Student: The target is a DUF1707 domain-containing protein from Actinomycetes, possibly just one domain of it. Its sequence is: MDAERGRIRAGDADRESTVRSLQRGLAQGRLTVQEYDERVRAAYAARTLGELAELTQDLPRDLW

The starting design is a 91-residue minibinder: SNQQAINEIRAILDFLKEFIEELLAGNLNGEDRRRAEEFTRLRKAARREFEFAPRRGPTAAELDRLRKKLLRIIKKFLELQGEAKARLAAQ

Here is the predicted structure of the unmutated complex.
Amino acid sequence: MDAERGRIRAGDADRESTVRSLQRGLAQGRLTVQEYDERVRAAYAARTLGELAELTQDLPRDLW
Amino acid sequence: SNQQAINEIRAILDFLKEFIEELLAGNLNGEDRRRAEEFTRLRKAARREFEFAPRRGPTAAELDRLRKKLLRIIKKFLELQGEAKARLAAQ
Repeated sequence: MDAERGRIRAGDADRESTVRSLQRGLAQGRLTVQEYDERVRAAYAARTLGELAELTQDLPRDLW
Repeated sequence: SNQQAINEIRAILDFLKEFIEELLAGNLNGEDRRRAEEFTRLRKAARREFEFAPRRGPTAAELDRLRKKLLRIIKKFLELQGEAKARLAAQ
């Protein structure tokens, strides 16, 4: 994600997409329950797309 | 917001159901199957707790308490899942 796009304000749809990725990370055993909890709280506190992207950058991307 | 917390709790209940169903679809021994089925009952009880919120709607504190309870249930379920998978791999 380039730096300018990362400064775009996060919307509700962006947060929900991030939380869904975190849920799959938990289901696949990639996140502990504690990590999932912490990242979901961070997703609701995030102000920008860049902040949201950081929460899932170590998780595999979904195929549509 | 309370709506975001409600949406998260519903999502947690949904994927807990999926986790339990995936484990039960596997080749579990009888004890591990019984333990997995108990989590079905725990999930259903937690869902009823969510549905019995006061008519004014749930407070933020009530939602936080239920969320934490569900995360504890998930943690214990994942421990069972790990143990069951290890037993299968040891055969």

What is the site like?

Tutor: It is a helical surface running from the target's Q23, L26 and A27, past V33, Y36 and D37, to V40, R41 and Y44. The binder meets it with helices 1 and 3. Every structure and binding effect here is predicted, and none is measured.

Student: The first step is F15Y. The binder's F15, in helix 1, rests against the target's Q23 and L26. With tyrosine there, would the binder hold on more firmly?

Tutor: No, far less firmly, by prediction. The variant has no reliable pose, so its contacts can't be read. The added hydroxyl may find neither room nor a partner. The start remains the reference, meaning the best design so far, on which each edit is made.

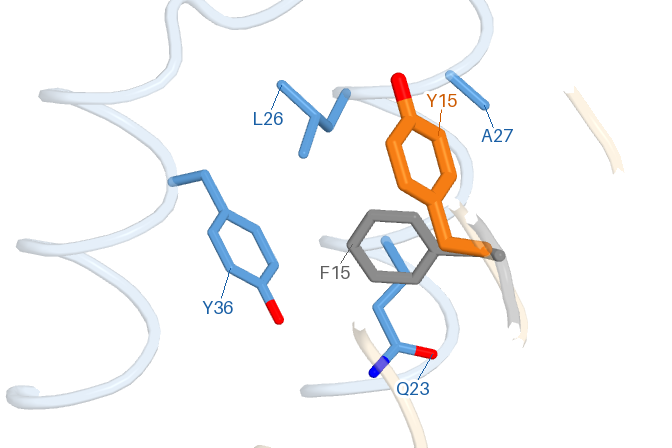
F15Y laid onto the earlier design's pose, with the old side chain gray, the new one orange, and target Q23, L26, A27 and Y36 blue. Only one of the repeated predictions is pictured each time, with dashes for its possible hydrogen bonds; the text follows the consensus of the predictions, so the two can differ.

Student: One turn along, the binder's F19 lies against the target's A27. Does F19D bind more tightly than the reference?

Tutor: No, it is predicted to bind about as tightly. Aspartate only grazes A27, which suggests the ring's contact is dispensable. The reference stays.

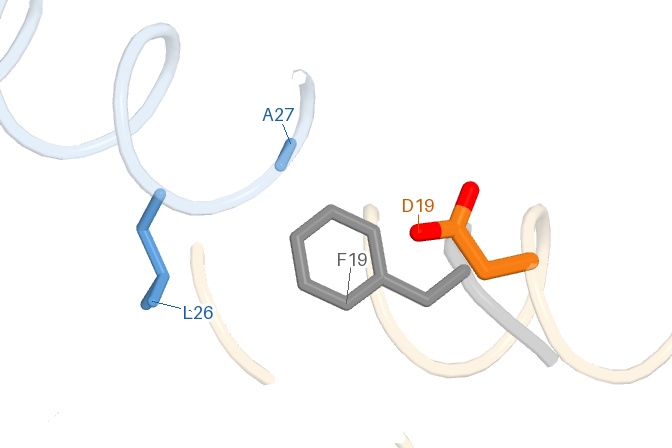
F19D beside target L26 and A27.

Student: F19Q replaces that same ring on A27 with glutamine. Does it improve binding, or is it a liability?

Tutor: It greatly improves predicted binding and joins the reference. Glutamine also hardly reaches A27, so contacts don't explain the gain. Perhaps this edge position prefers a polar side chain, and aspartate's charge or poorer fit to a helix cancels the benefit.

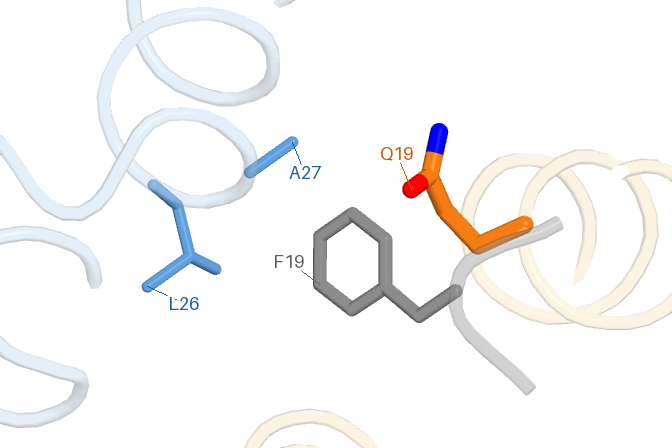
F19Q beside target L26 and A27.

Student: In helix 3, the binder's L78 touches the target's L26. Would L78W hurt the grip?

Tutor: Yes, modelled binding weakens sharply, and L78 stays. No trustworthy pose emerges, but tryptophan is plausibly too bulky for a spot where two leucines meet.

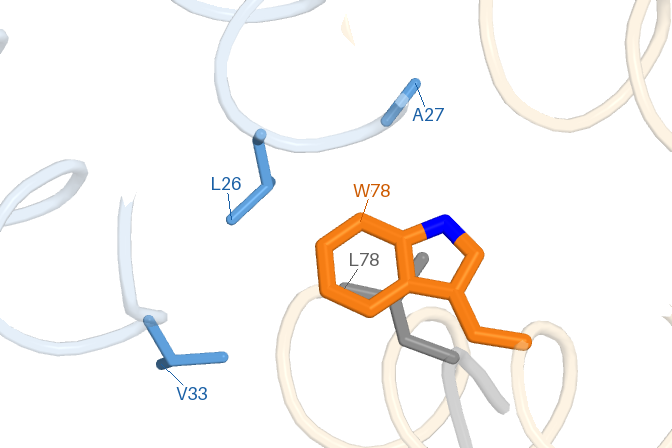
L78W with target L26, A27 and V33.

Student: The binder's L71, also in helix 3, sits against the target's V33, Y36 and D37. Does L71H outperform the reference?

Tutor: No, it is predicted to underperform by a wide margin, so leucine stays. Histidine keeps V33 and D37 but loses Y36. A rigid polar ring probably fits this surface less well than a flexible chain of carbons.

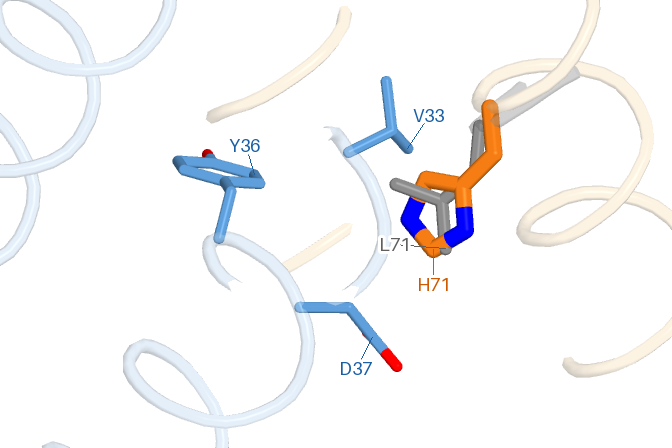
L71H with target V33, Y36 and D37.

Student: Back in helix 1, the binder's E8 lies on the target's V40 and Y44. Would E8V give a firmer hold?

Tutor: Yes, a far firmer one is predicted, and E8V is carried forward. Valine touches V40, R41 and Y44. Other binder residues gain contacts too: Q4 with the target's A45, A11 with Y44, and I12 with Y36. A compact nonpolar group likely suits this patch better than a carboxylate, which is costly to remove from water, and lets the helix settle closer.

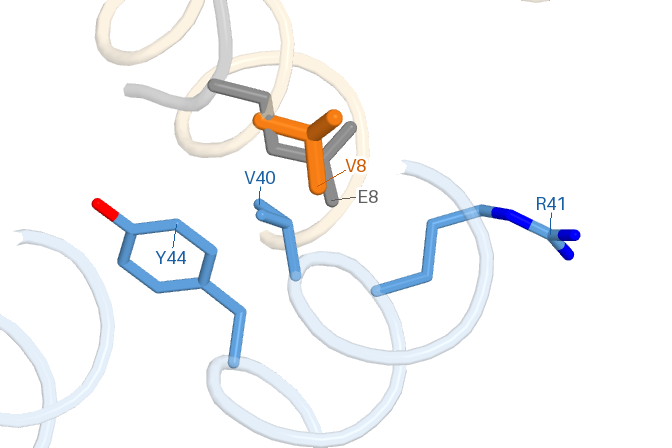
E8V with target V40, R41 and Y44.

Student: The binder's I12, a turn further on, now touches the target's Y36. Does I12H bind more tightly than the reference?

Tutor: Yes, it is computed to bind more tightly and becomes the reference. Histidine lies against Y36 and V40 and forms hydrogen bonds with Y36 and D37. The binder's R67 also presses onto D37, while its A11 leaves Y44. The gain could come from the hydrogen bonds or from the ring's broader packing.

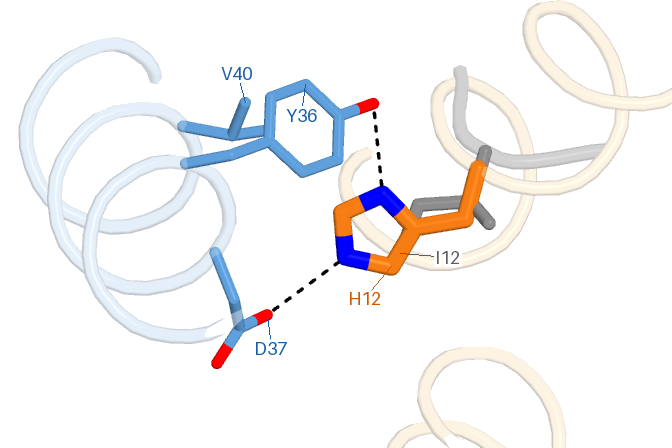
I12H with target Y36, D37 and V40.

Student: In this reference, the binder's F15 covers the target's Q23, L26 and A27. Is F15H an improvement or a liability?

Tutor: Neither, it is neutral in the predictions, and F15 stays. Histidine keeps only Q23, so the contacts don't explain why binding holds. Being smaller than tyrosine, it may simply avoid crowding the site.

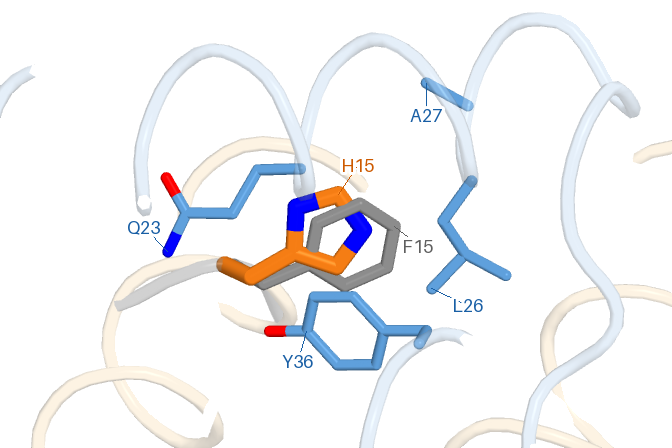
F15H with target Q23, L26, A27 and Y36.

Student: Early in helix 1, the binder's N7 leans on the target's Y44. Would N7S hurt the grip?

Tutor: No, binding is expected to hold steady. Serine still reaches Y44, so a smaller polar side chain seems sufficient. The reference is unchanged.

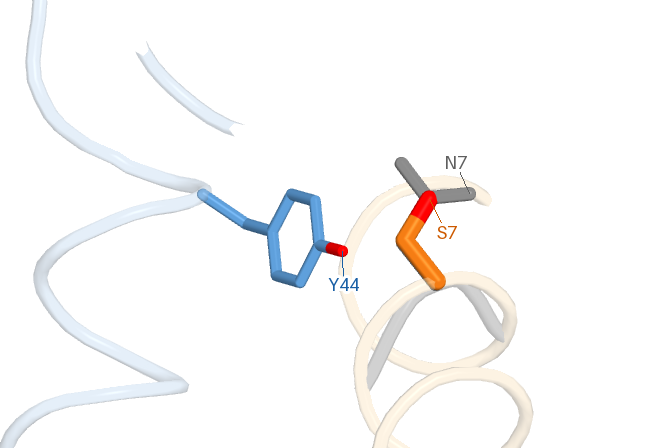
N7S beside target Y44.

Student: N7L trades that asparagine on Y44 for a nonpolar side chain. Does it outperform the reference?

Tutor: No, they are predicted to perform alike, and N7 stays. Leucine touches Y44, and the binder's I74 picks up the target's V33. Extra hydrophobic surface apparently earns little at position 7.

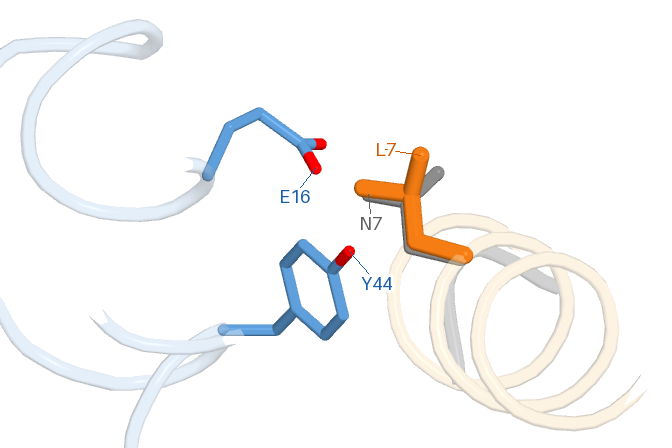
N7L with target E16 and Y44.

Student: Near the tip of helix 1, the binder's Q4 meets the target's Y44 and A45. Would Q4V make it hold on more firmly?

Tutor: No, the modelled hold is about as firm as before, so Q4 remains. Valine keeps Y44 and gives up A45, while the binder's A11 regains Y44. Those small shifts may offset each other.

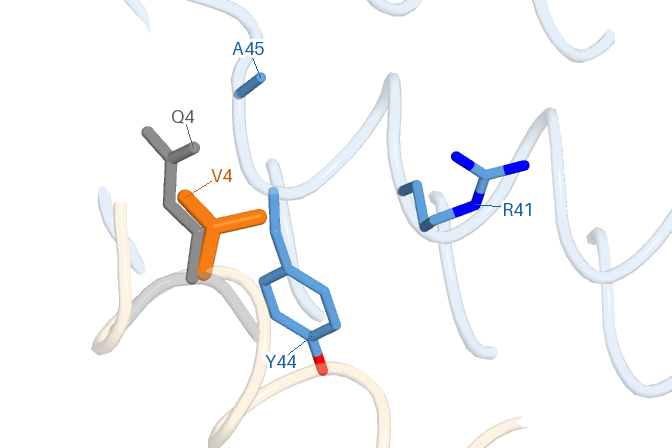
Q4V with target R41, Y44 and A45.

Student: The binder's R67, in helix 3, touches the target's D37 and R41, forming a salt bridge with the first and sharing a positive charge with the second. Does R67H bind more tightly?

Tutor: No, just as tightly, by prediction, and R67 stays. Histidine makes a hydrogen bond to D37, and the target's V33 exchanges the binder's L71 for I74. Losing the salt bridge may be balanced by relief from R41's repulsion.

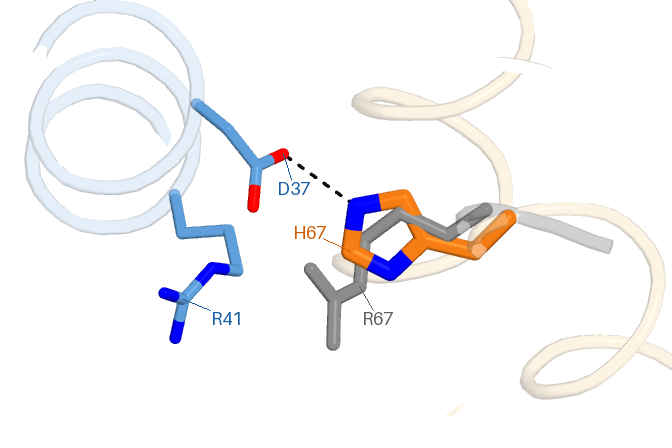
R67H with target D37 and R41.

Student: N7Y puts an aromatic ring where the binder's asparagine meets the target's Y44. Does it help binding, or is it a liability?

Tutor: Neither, the computed effect is neutral, and the edit isn't kept. Tyrosine touches Y44, and the binder's I74 again reaches V33. Since serine, leucine and tyrosine all match asparagine, position 7 probably lies on an open rim.

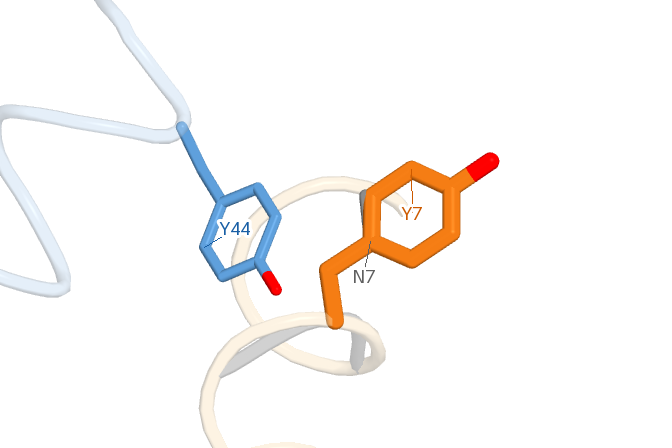
N7Y beside target Y44.

Student: R67Y replaces the binder's arginine, which bridges to the target's D37 beside R41. Would it hurt the grip?

Tutor: Yes, predicted binding is much weaker, so arginine stays. Tyrosine hydrogen bonds to D37, the binder's D64 forms a salt bridge with R41, and its L71 reaches Y36. But helix 1 suffers: Q4 loses the target's A45, V8 loses R41, and H12 loses its hydrogen bond to D37. Histidine gives up arginine's salt bridge harmlessly, so the likelier cause is the larger ring shifting the pose.

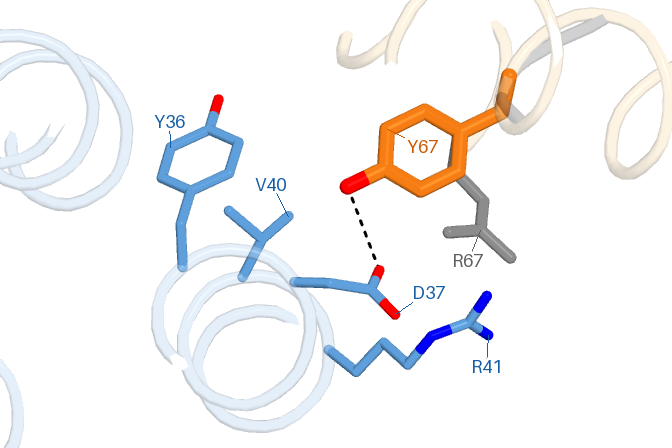
R67Y with target Y36, D37, V40 and R41, the old binder laid onto the new pose.

Student: In the reference, the binder's L71 rests on the target's V33 and D37. Does L71R outperform it?

Tutor: No, their modelled binding is alike, and leucine stays. Arginine keeps both contacts and adds a salt bridge to D37, while the binder's I74 meets V33. Its flexible stem may stand in for leucine as histidine's ring cannot, though the charge brings no evident gain.

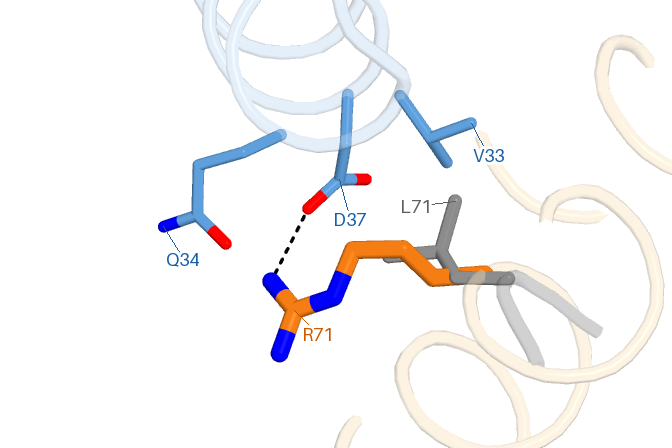
L71R with target V33, Q34 and D37.

Student: The binder's H12 touches the target's Y36 and V40 and hydrogen bonds to Y36 and D37. Would H12F hold on more firmly?

Tutor: No, about as firmly, the predictions say, so H12 remains. Phenylalanine lies against Y36, D37 and V40 without those hydrogen bonds, and the binder's R67 loses its packing against D37. This suggests that histidine's advantage over isoleucine owes much to a ring filling the space.

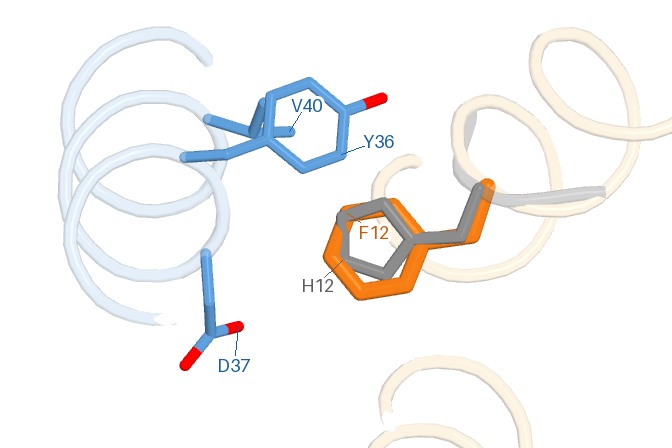
H12F with target Y36, D37 and V40.

Student: F15L removes the binder's ring from the target's Q23, L26 and A27. Does that variant bind more tightly?

Tutor: No, it is expected to bind just as tightly, and F15 stays. Leucine keeps Q23 and L26 and trades A27 for Y36. Position 15 seems not to need an aromatic ring. Tyrosine's extra length may be its problem, though that step uses an earlier reference.

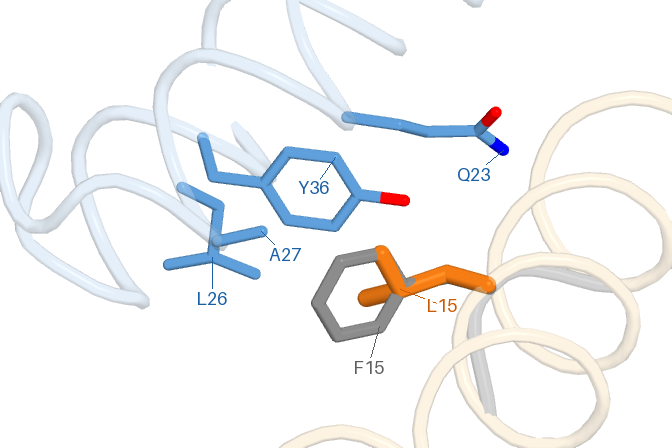
F15L with target Q23, L26, A27 and Y36.

Student: The binder's own G26 sits in a loop and has no lasting contact with the target. Is G26Q a help or a liability?

Tutor: Neither, it is predicted to be neutral, and glycine stays. Glutamine finds no stable partner either, presumably because the loop is too far from the target.

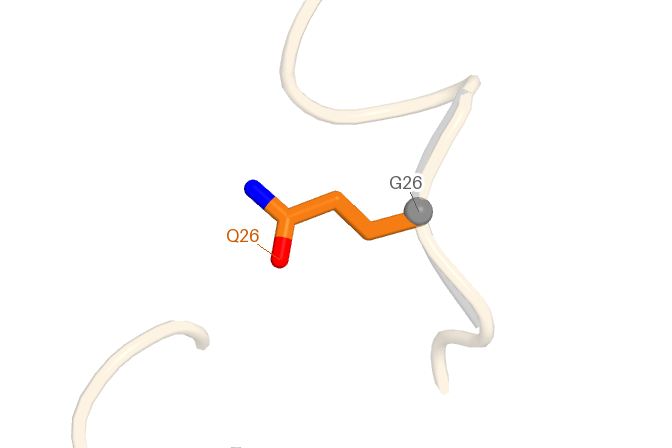
G26Q, with no target residue near enough to draw.

Student: The binder's F52, in helix 2, also makes no consistent contact with the target. Would F52E hurt the grip?

Tutor: No, computed binding holds steady, and the reference stands. Glutamate stays off the target as well, which probably explains why so large a chemical change matters so little.

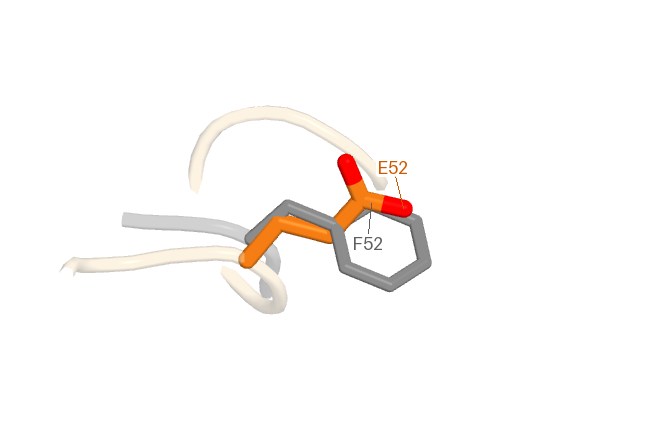
F52E, with no target residue within drawing range.

Student: Which design ranks best overall?

Tutor: The one carrying E8V, I12H and F19Q. It is predicted to bind far better than the start, and its interface is modelled with confidence. Its sequence is: SNQQAINVIRAHLDFLKEQIEELLAGNLNGEDRRRAEEFTRLRKAARREFEFAPRRGPTAAELDRLRKKLLRIIKKFLELQGEAKARLAAQ

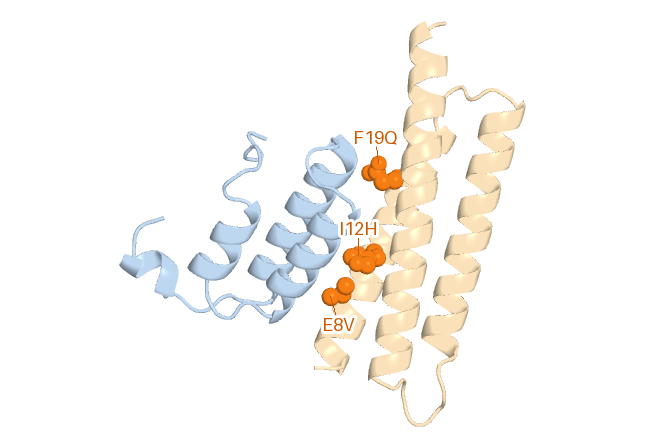
The whole final complex, with the target pale blue, the binder pale orange, and the side chains that differ from the start as orange spheres.

Student: So what does this target want from a binder?

Tutor: On helix 1, the predictions favor a compact nonpolar residue at position 8, against the target's V40 and R41, and a ring at 12, histidine or phenylalanine, by Y36, D37 and V40. Position 15, by Q23, accepts phenylalanine, leucine or histidine, and the backbone of the binder's A11 hydrogen bonds to that same Q23. At 19, glutamine is favored over phenylalanine or aspartate despite making little contact.

On helix 3, they favor arginine or histidine at 67 to pair with the target's D37, leucine or arginine at 71 across V33 and D37, and leucine at 78 against L26. The binder's K75 also rests on V33, though no step varies it. Positions 4 and 7, beside the target's Y44, tolerate the edits tried, as do binder positions 26 and 52 away from the site.

The predictions argue against glutamate at 8, histidine at 71, and large rings where space appears limited: tyrosine at 15 or 67, and tryptophan at 78.